# Mutating a minibinder against a Caenorhabditis T20D4.11-like domain-containing protein

Target sequence: MLFLLLLLFVTSTTAVTDPQCESKDFLKTFECIGGLSIFVTSVDKYDLKIEADRKNFTAACKEASDCFADTSCLHADRLKLFLDTYCGYSTFLETDFKECKNKLDAREESQCEKSFKSFFDNTMTEDVKCGQLDDSLKCVKKEVSSVCGQRDALNIEKYLVNMSIGLSCDDVMKMMAEKENKKGK

Starting binder: SERRRIAQFRLRMVMKELRELLAYAKELLKAKKEELEKVLGDGKKASELRTLISAISLIIAKIEEVLIIREKHDKESEKKIKEEEAAEQ

Predicted starting complex, target first:
Amino acid sequence: MLFLLLLLFVTSTTAVTDPQCESKDFLKTFECIGGLSIFVTSVDKYDLKIEADRKNFTAACKEASDCFADTSCLHADRLKLFLDTYCGYSTFLETDFKECKNKLDAREESQCEKSFKSFFDNTMTEDVKCGQLDDSLKCVKKEVSSVCGQRDALNIEKYLVNMSIGLSCDDVMKMMAEKENKKGK
Amino acid sequence: SERRRIAQFRLRMVMKELRELLAYAKELLKAKKEELEKVLGDGKKASELRTLISAISLIIAKIEEVLIIREKHDKESEKKIKEEEAAEQ
Repeated sequence: MLFLLLLLFVTSTTAVTDPQCESKDFLKTFECIGGLSIFVTSVDKYDLKIEADRKNFTAACKEASDCFADTSCLHADRLKLFLDTYCGYSTFLETDFKECKNKLDAREESQCEKSFKSFFDNTMTEDVKCGQLDDSLKCVKKEVSSVCGQRDALNIEKYLVNMSIGLSCDDVMKMMAEKENKKGK
Repeated sequence: SERRRIAQFRLRMVMKELRELLAYAKELLKAKKEELEKVLGDGKKASELRTLISAISLIIAKIEEVLIIREKHDKESEKKIKEEEAAEQ
């Protein structure tokens, strides 16, 4: 009885300071960091225009990502999401989207494409990026639909949405919405 | 090298989360070292905590190494992009 109560008390304490990770899940997450570090430090060796490199890249990414699948830990879930998004989009551009990308590349680079690429500009603050994100997503989707068709526009949209989560814009928009609610009380 | 620009910046989502995990791991390490001092009379708990502390310490070092490598690479890429933009003016 007393030992079980002490065990519950200790677990309660660690749960409060643990960002939704049990000690076992945390150790598994750190094991997976080993594979992730190998992948992210070697990612530049792949030329994804080359099929053999795409296969090796996809296999390496899947191995690193699948390690996180068996944990219930916030950091593991976010790392897996961002890794899957990065790898999926990188290969998508050179496979299912390749014909559309070639059509776009045959044209002068649009303001939509320049605006989307600017999200990876380190000189822009997250507030500026998030303020432009919705307009840039709509602009790219409309351009892709016009040049390549609605199927290609729908196919790229899921990656663009998943990347917006990775820019932490949802957190900024949540805080702005909370400010607006207090103001409008 | 410019072909990798978008891929490098998309990798930033992963790197940002690694930085957050690093900060958490450092706070957890401190808390577990303090917890170890409180359970020195329980050899099983102390042994489990020492194992966990060692694992956290090793992973902190590994995350720090990855961050240093990627930050240097990303800074070099950004410098090259800025030089190209300046030359176009």

The site is mostly helical, with hydrophobic target residues such as F30, L79, Y86 and F120 alongside charged ones such as D44, R78 and E126. The 89-residue binder meets it with two helices.

All structures and binding effects here are computed, not measured. Each design mutates the incumbent, meaning the best binder so far.

## Design 1: R to F at position 10, I to L at position 59

On binder helix 1, R10 contacts target Y86, Y89, F120 and M163 and hydrogen-bonds to S90. On helix 2, I59 touches target F30. What do these mutations do?

Result: The pair is predicted to improve binding greatly and gives the new incumbent. The binder shifts, placing F10 against target T85, Y86 and M163, and L59 against target F26, T29 and F30. A ring plausibly suits this hydrophobic patch better than a charge, though neither mutation is tested alone.

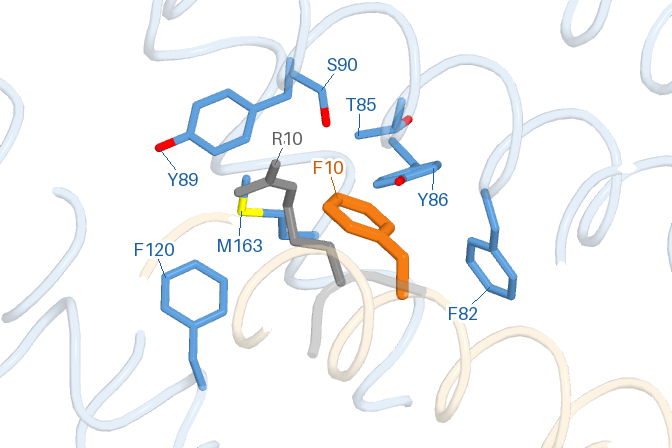
R to F at position 10 (old side chain gray, new orange), with target T85, Y86 and M163 in blue. Dashes in these pictures mark polar contacts in a single prediction; some don't hold up in repeat predictions, and the text doesn't count them.

## Design 2: K to P at position 16

Binder K16, in helix 1, forms a salt bridge with target E126 and a hydrogen bond with S168. How does proline fare?

Result: Proline is predicted to impair binding, so the incumbent stays. P16 makes no lasting contact and the binder shifts, probably because proline, lacking a backbone NH, disturbs the helix.

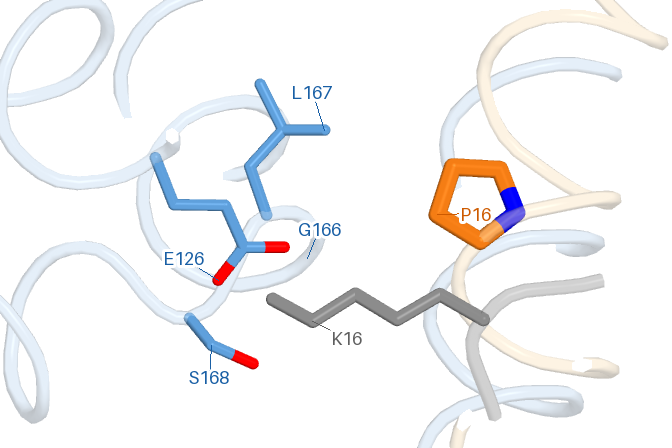
K to P at position 16, with target E126 and S168.

## Design 3: R to K at position 12, K to S at position 16

Binder R12 hydrogen-bonds to target N122, a turn from K16's bridge to target E126. What if both side chains shorten?

Result: Predicted binding is about the same, and the incumbent stays. K12 only grazes target E126, and S16 target S168. The bridge seems dispensable, which points to backbone disruption as proline's problem.

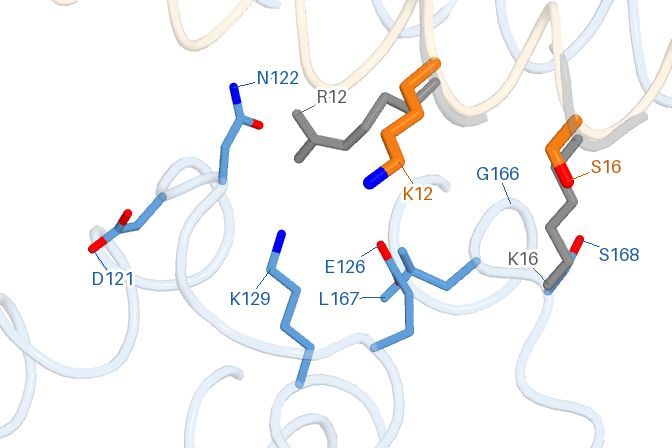
R to K at position 12 and K to S at position 16, with target N122, E126 and S168.

## Design 4: R to K at position 4

Binder R4, early in helix 1, pairs with target D44. How does lysine compare?

Result: Little change in binding is predicted, and R4 stays. K4 has no stable target contact, suggesting this salt bridge contributes little.

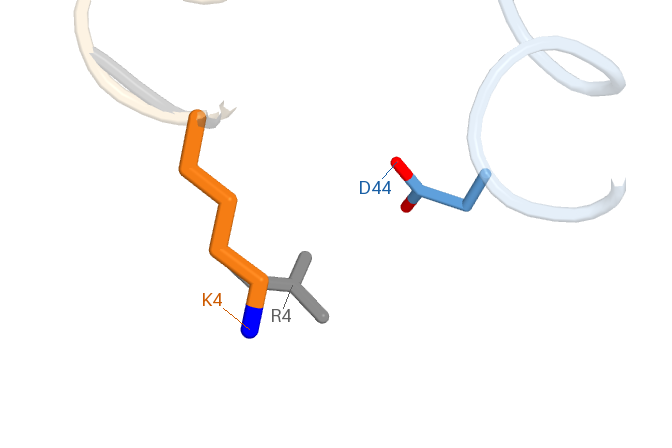
R to K at position 4, with target D44.

## Design 5: E to L at position 17

Binder E17, in helix 1, hydrogen-bonds to target H75, pairs with R78 and touches L79 and F82. What happens without its charge?

Result: Leucine is predicted to improve binding, and this design becomes the incumbent. L17 rests against target R78, L79 and F82, while binder E20 takes over the salt bridge. A nonpolar side chain may better suit this partly hydrophobic surface.

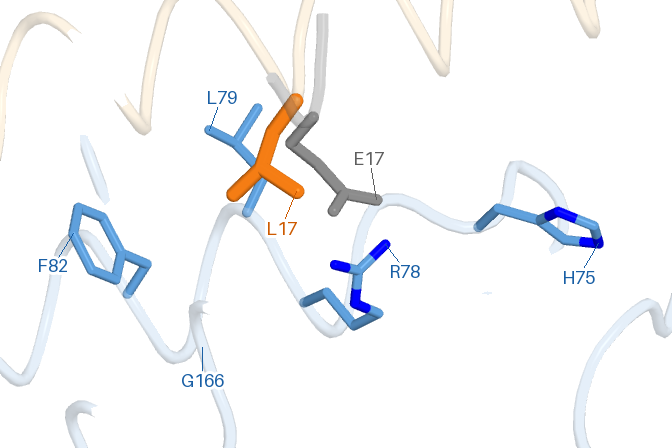
E to L at position 17, with target R78, L79 and F82.

## Design 6: L to E at position 17, R to F at position 70

Binder L17 touches target R78, L79 and F82, while R70, in helix 2, skims target V40 and T41. What follows from restoring glutamate and adding a ring?

Result: Together they are predicted to improve binding, and both carry forward. E17 regains its polar contacts, and F70 lies against target L36, S37 and V40. Only F70 separates this incumbent from design 1, so the gain over that design belongs to it, probably through burying nonpolar surface.

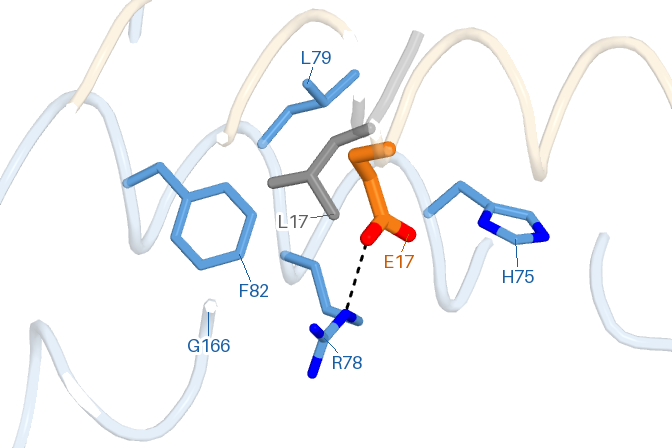
L to E at position 17, with target H75 and R78.

## Design 7: L to D at position 11

Binder L11, in helix 1, brushes target V40. What does an acid do here?

Result: Predicted binding holds level, and L11 stays. D11 also only brushes target V40, so its charge probably remains in water.

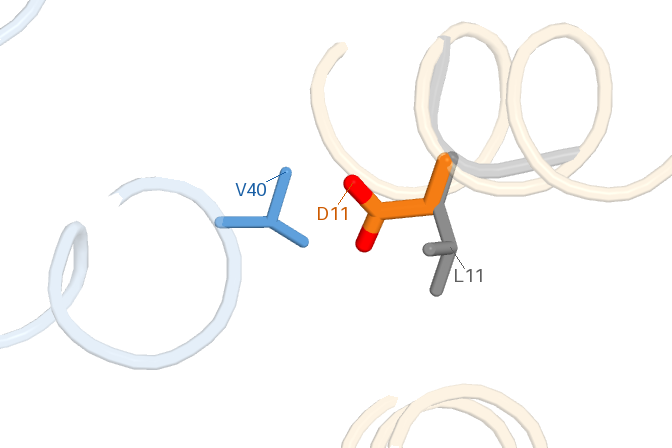
L to D at position 11, with target V40.

## Design 8: R to Q at position 3, Q to R at position 8

In helix 1, binder R3 hydrogen-bonds to the target backbone at V43 and Y46, and Q8 to target N122. Does swapping them matter?

Result: The swap is predicted to be neutral and is not kept. Q3 bonds to the target backbone at Y46 and L48, and R8 touches target N122, so similar contacts may compensate.

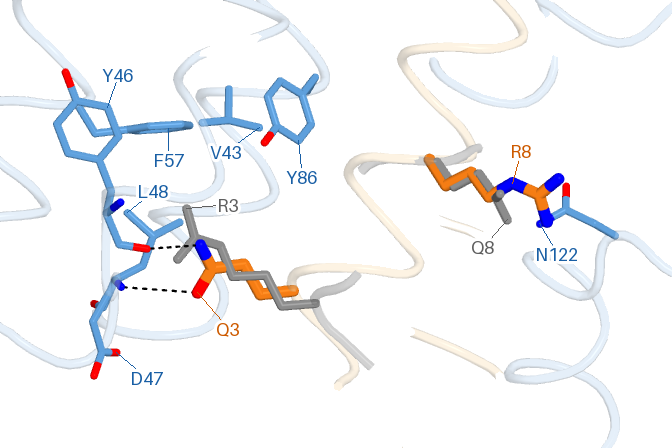
R to Q at position 3 and Q to R at position 8, with target Y46, L48 and N122.

## Design 9: Y to F at position 24

Binder Y24, in helix 1, contacts target Q20, C21 and F26, hydrogen-bonding to C21's backbone. What is its hydroxyl worth?

Result: Modelled binding hardly moves, and Y24 stays. F24 retains target Q20 and C21 without the hydrogen bond, suggesting the ring suffices.

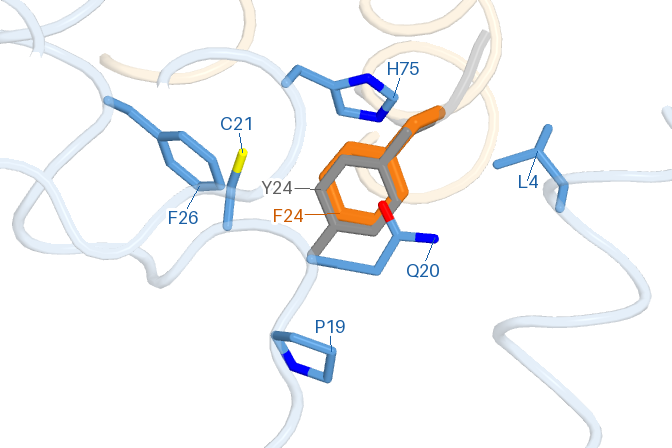
Y to F at position 24, with target Q20, C21 and F26.

## Design 10: E to Q at position 2, E to D at position 17

Binder E2 pairs with target K101, and E17 with target R78. What if one acid is neutralized and the other shortened?

Result: Binding is predicted to be similar, so the incumbent stays. Q2 grazes target K117 and F120. D17 still bonds to target H75 and R78, which may explain the tolerance.

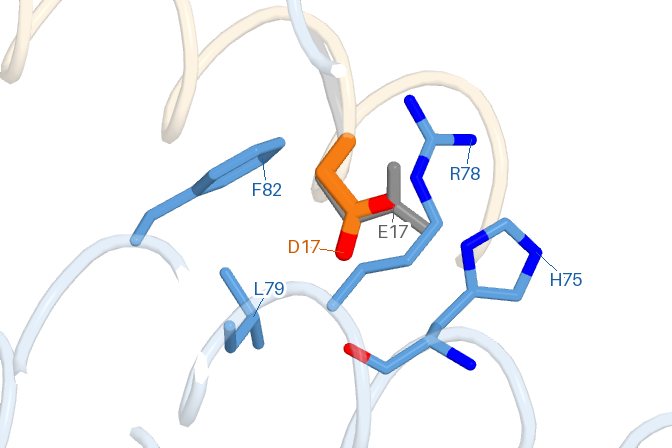
E to D at position 17, with target H75 and R78.

## Design 11: K to R at position 80

Binder K80, late in helix 2, pairs with target D44. How does arginine fare?

Result: No real change in binding is predicted, and K80 stays. R80 holds no steady contact, so this bridge also looks optional.

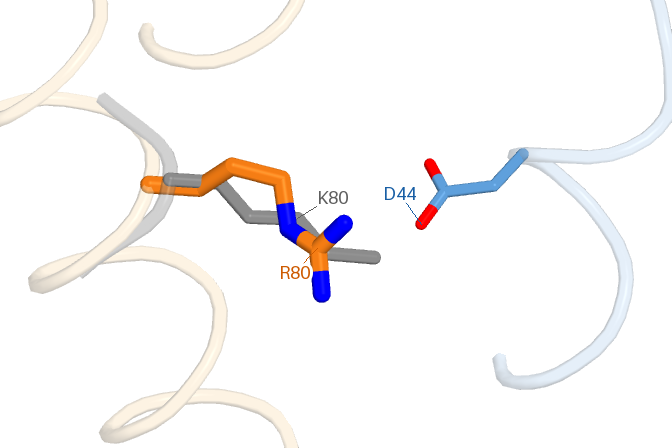
K to R at position 80, with target D44.

## Design 12: F to I at position 9, V to I at position 14

In helix 1, binder F9 contacts target F119, F120, M163 and L167, and V14 touches target L79. What do two isoleucines do?

Result: They leave predicted binding about level and are not kept. I9 retains target F120 and M163, while I14 adds target L36, perhaps offsetting the loss.

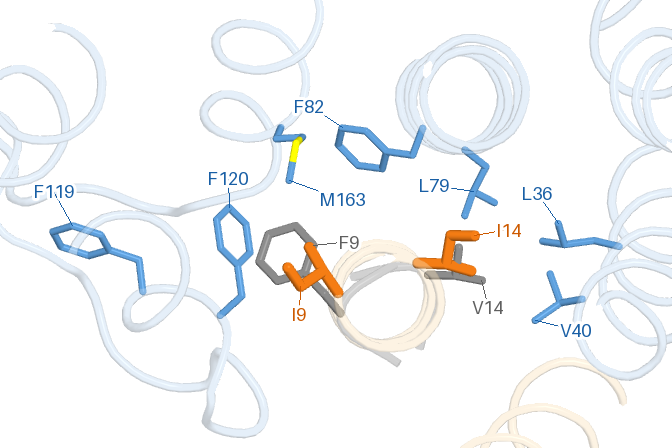
F to I at position 9 and V to I at position 14, with target L36, L79 and F120.

## Design 13: R to E at position 3, H to Q at position 73

Binder R3 bonds to the target backbone, while H73, in helix 2, skims target V40, T41 and D44. What follows when both change?

Result: The incumbent stays, with similar predicted binding. E3 pairs with target K49 but sits near the acidic E94, effects that may cancel. Binder Q73 hydrogen-bonds to target V40's backbone.

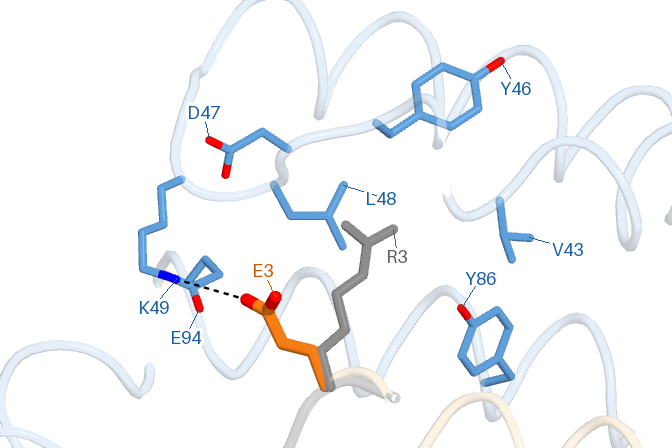
R to E at position 3, with target K49 and E94.

## Design 14: E to R at position 20, I to V at position 69

Binder E20, in helix 1, grazes target H75, and I69, in helix 2, target S37 and T41. Do these mutations matter?

Result: Predicted binding is essentially unchanged, and neither is kept. R20 hydrogen-bonds to target S168, possibly offset by repulsion from target R78. Binder V69 remains peripheral.

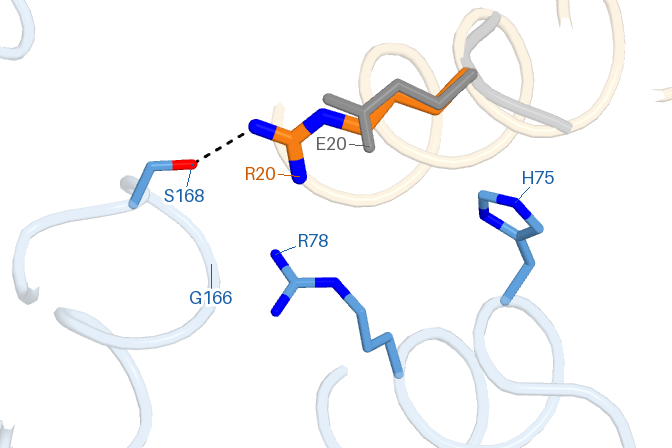
E to R at position 20, with target R78 and S168.

## Design 15: R to Q at position 3, H to Y at position 73

Binder R3 contacts target V43, Y46 and L48, while H73 lightly meets target V40, T41 and D44. How do glutamine and tyrosine compare?

Result: Computed binding is comparable, so the incumbent stays. Y73 rests on target T41, and Q3 makes only glancing contacts, suggesting its backbone bonds are not essential.

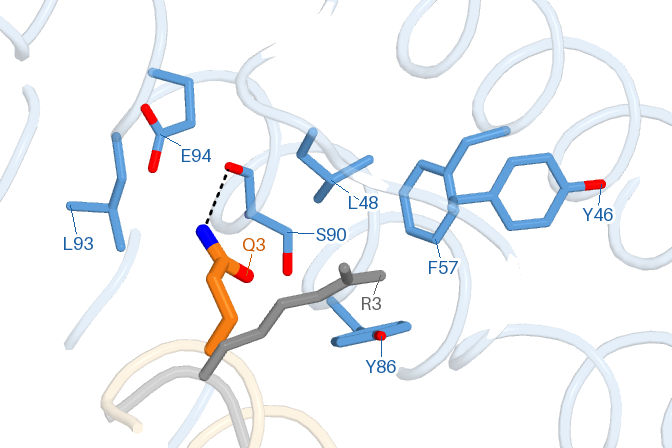
R to Q at position 3, with target L48, S90 and L93.

## Design 16: I to V at position 6

Binder I6, in helix 1, sits against target Y86, Y89 and F120. What does losing a carbon do?

Result: Valine is predicted to bind about as well, and I6 stays. V6 reaches the same rings, which likely explains the tie.

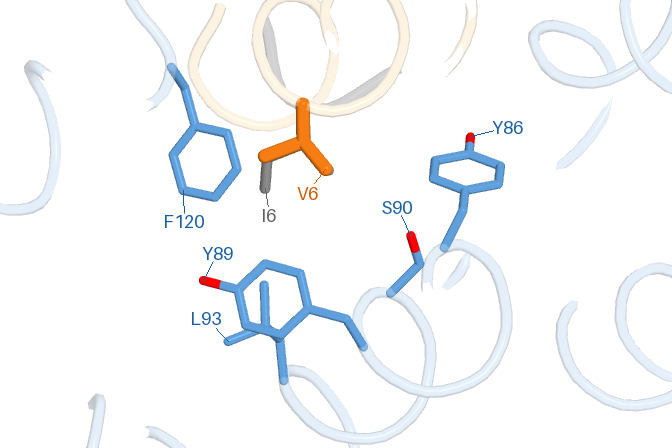
I to V at position 6, with target Y86, Y89 and F120.

## Design 17: F to I at position 10, K to H at position 80

Binder F10 contacts target T85, Y86 and M163, and K80 pairs with target D44. How do their replacements fare?

Result: This pair is predicted to impair binding and is dropped. I10 touches target F82 and Y86, and H80 has no lasting contact. Design 11 loses the same bridge harmlessly, so the missing ring is the likelier cause, though it is not isolated.

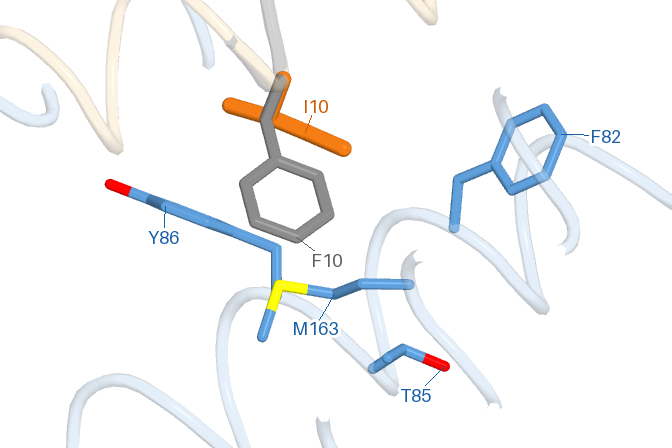
F to I at position 10, with target F82, Y86 and M163.

## Design 18: F to Y at position 10, R to M at position 12

Binder F10 lies on target T85, Y86 and M163, and R12 bonds to target N122's backbone. What do tyrosine and methionine bring?

Result: Expected binding is much the same, and the incumbent stays. Y10 contacts target F82, T85 and Y86, while M12 skims target N122 and K129. Keeping a ring at position 10 may be what counts.

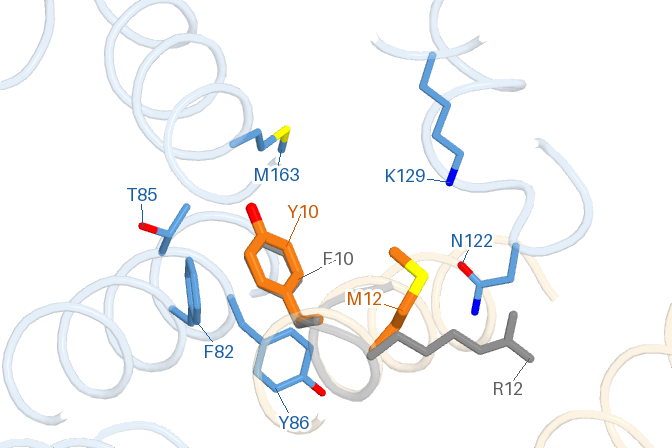
F to Y at position 10 and R to M at position 12, with target F82, Y86 and N122.

## The final incumbent

Design 6 is the best overall, carrying F10, L59 and F70. It is predicted to improve binding greatly over the start, with a confidently modelled interface.

Final binder: SERRRIAQFFLRMVMKELRELLAYAKELLKAKKEELEKVLGDGKKASELRTLISAISLLIAKIEEVLIIFEKHDKESEKKIKEEEAAEQ

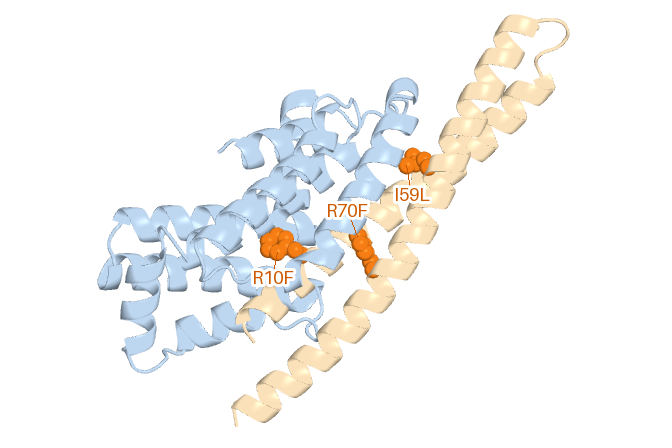
The final complex, with the target pale blue, the binder pale orange and side chains differing from the start as orange spheres.

## What this target wants

The predictions favor hydrophobic packing from both binder helices: an aromatic residue at position 10 against target T85 and Y86, and phenylalanine at 70 against target L36, S37 and V40. Leucine at 59 covers target F26 and F30, though its own contribution is unknown. Position 17 accepts an acid, but leucine is favored in the one direct comparison and remains untested alongside F70.

Smaller nonpolar residues appear acceptable at binder positions 6 and 9, and rearranging peripheral charges or hydrogen bonds brings no predicted gain. The predictions argue against proline within helix 1 and, less certainly, against giving up the ring at position 10.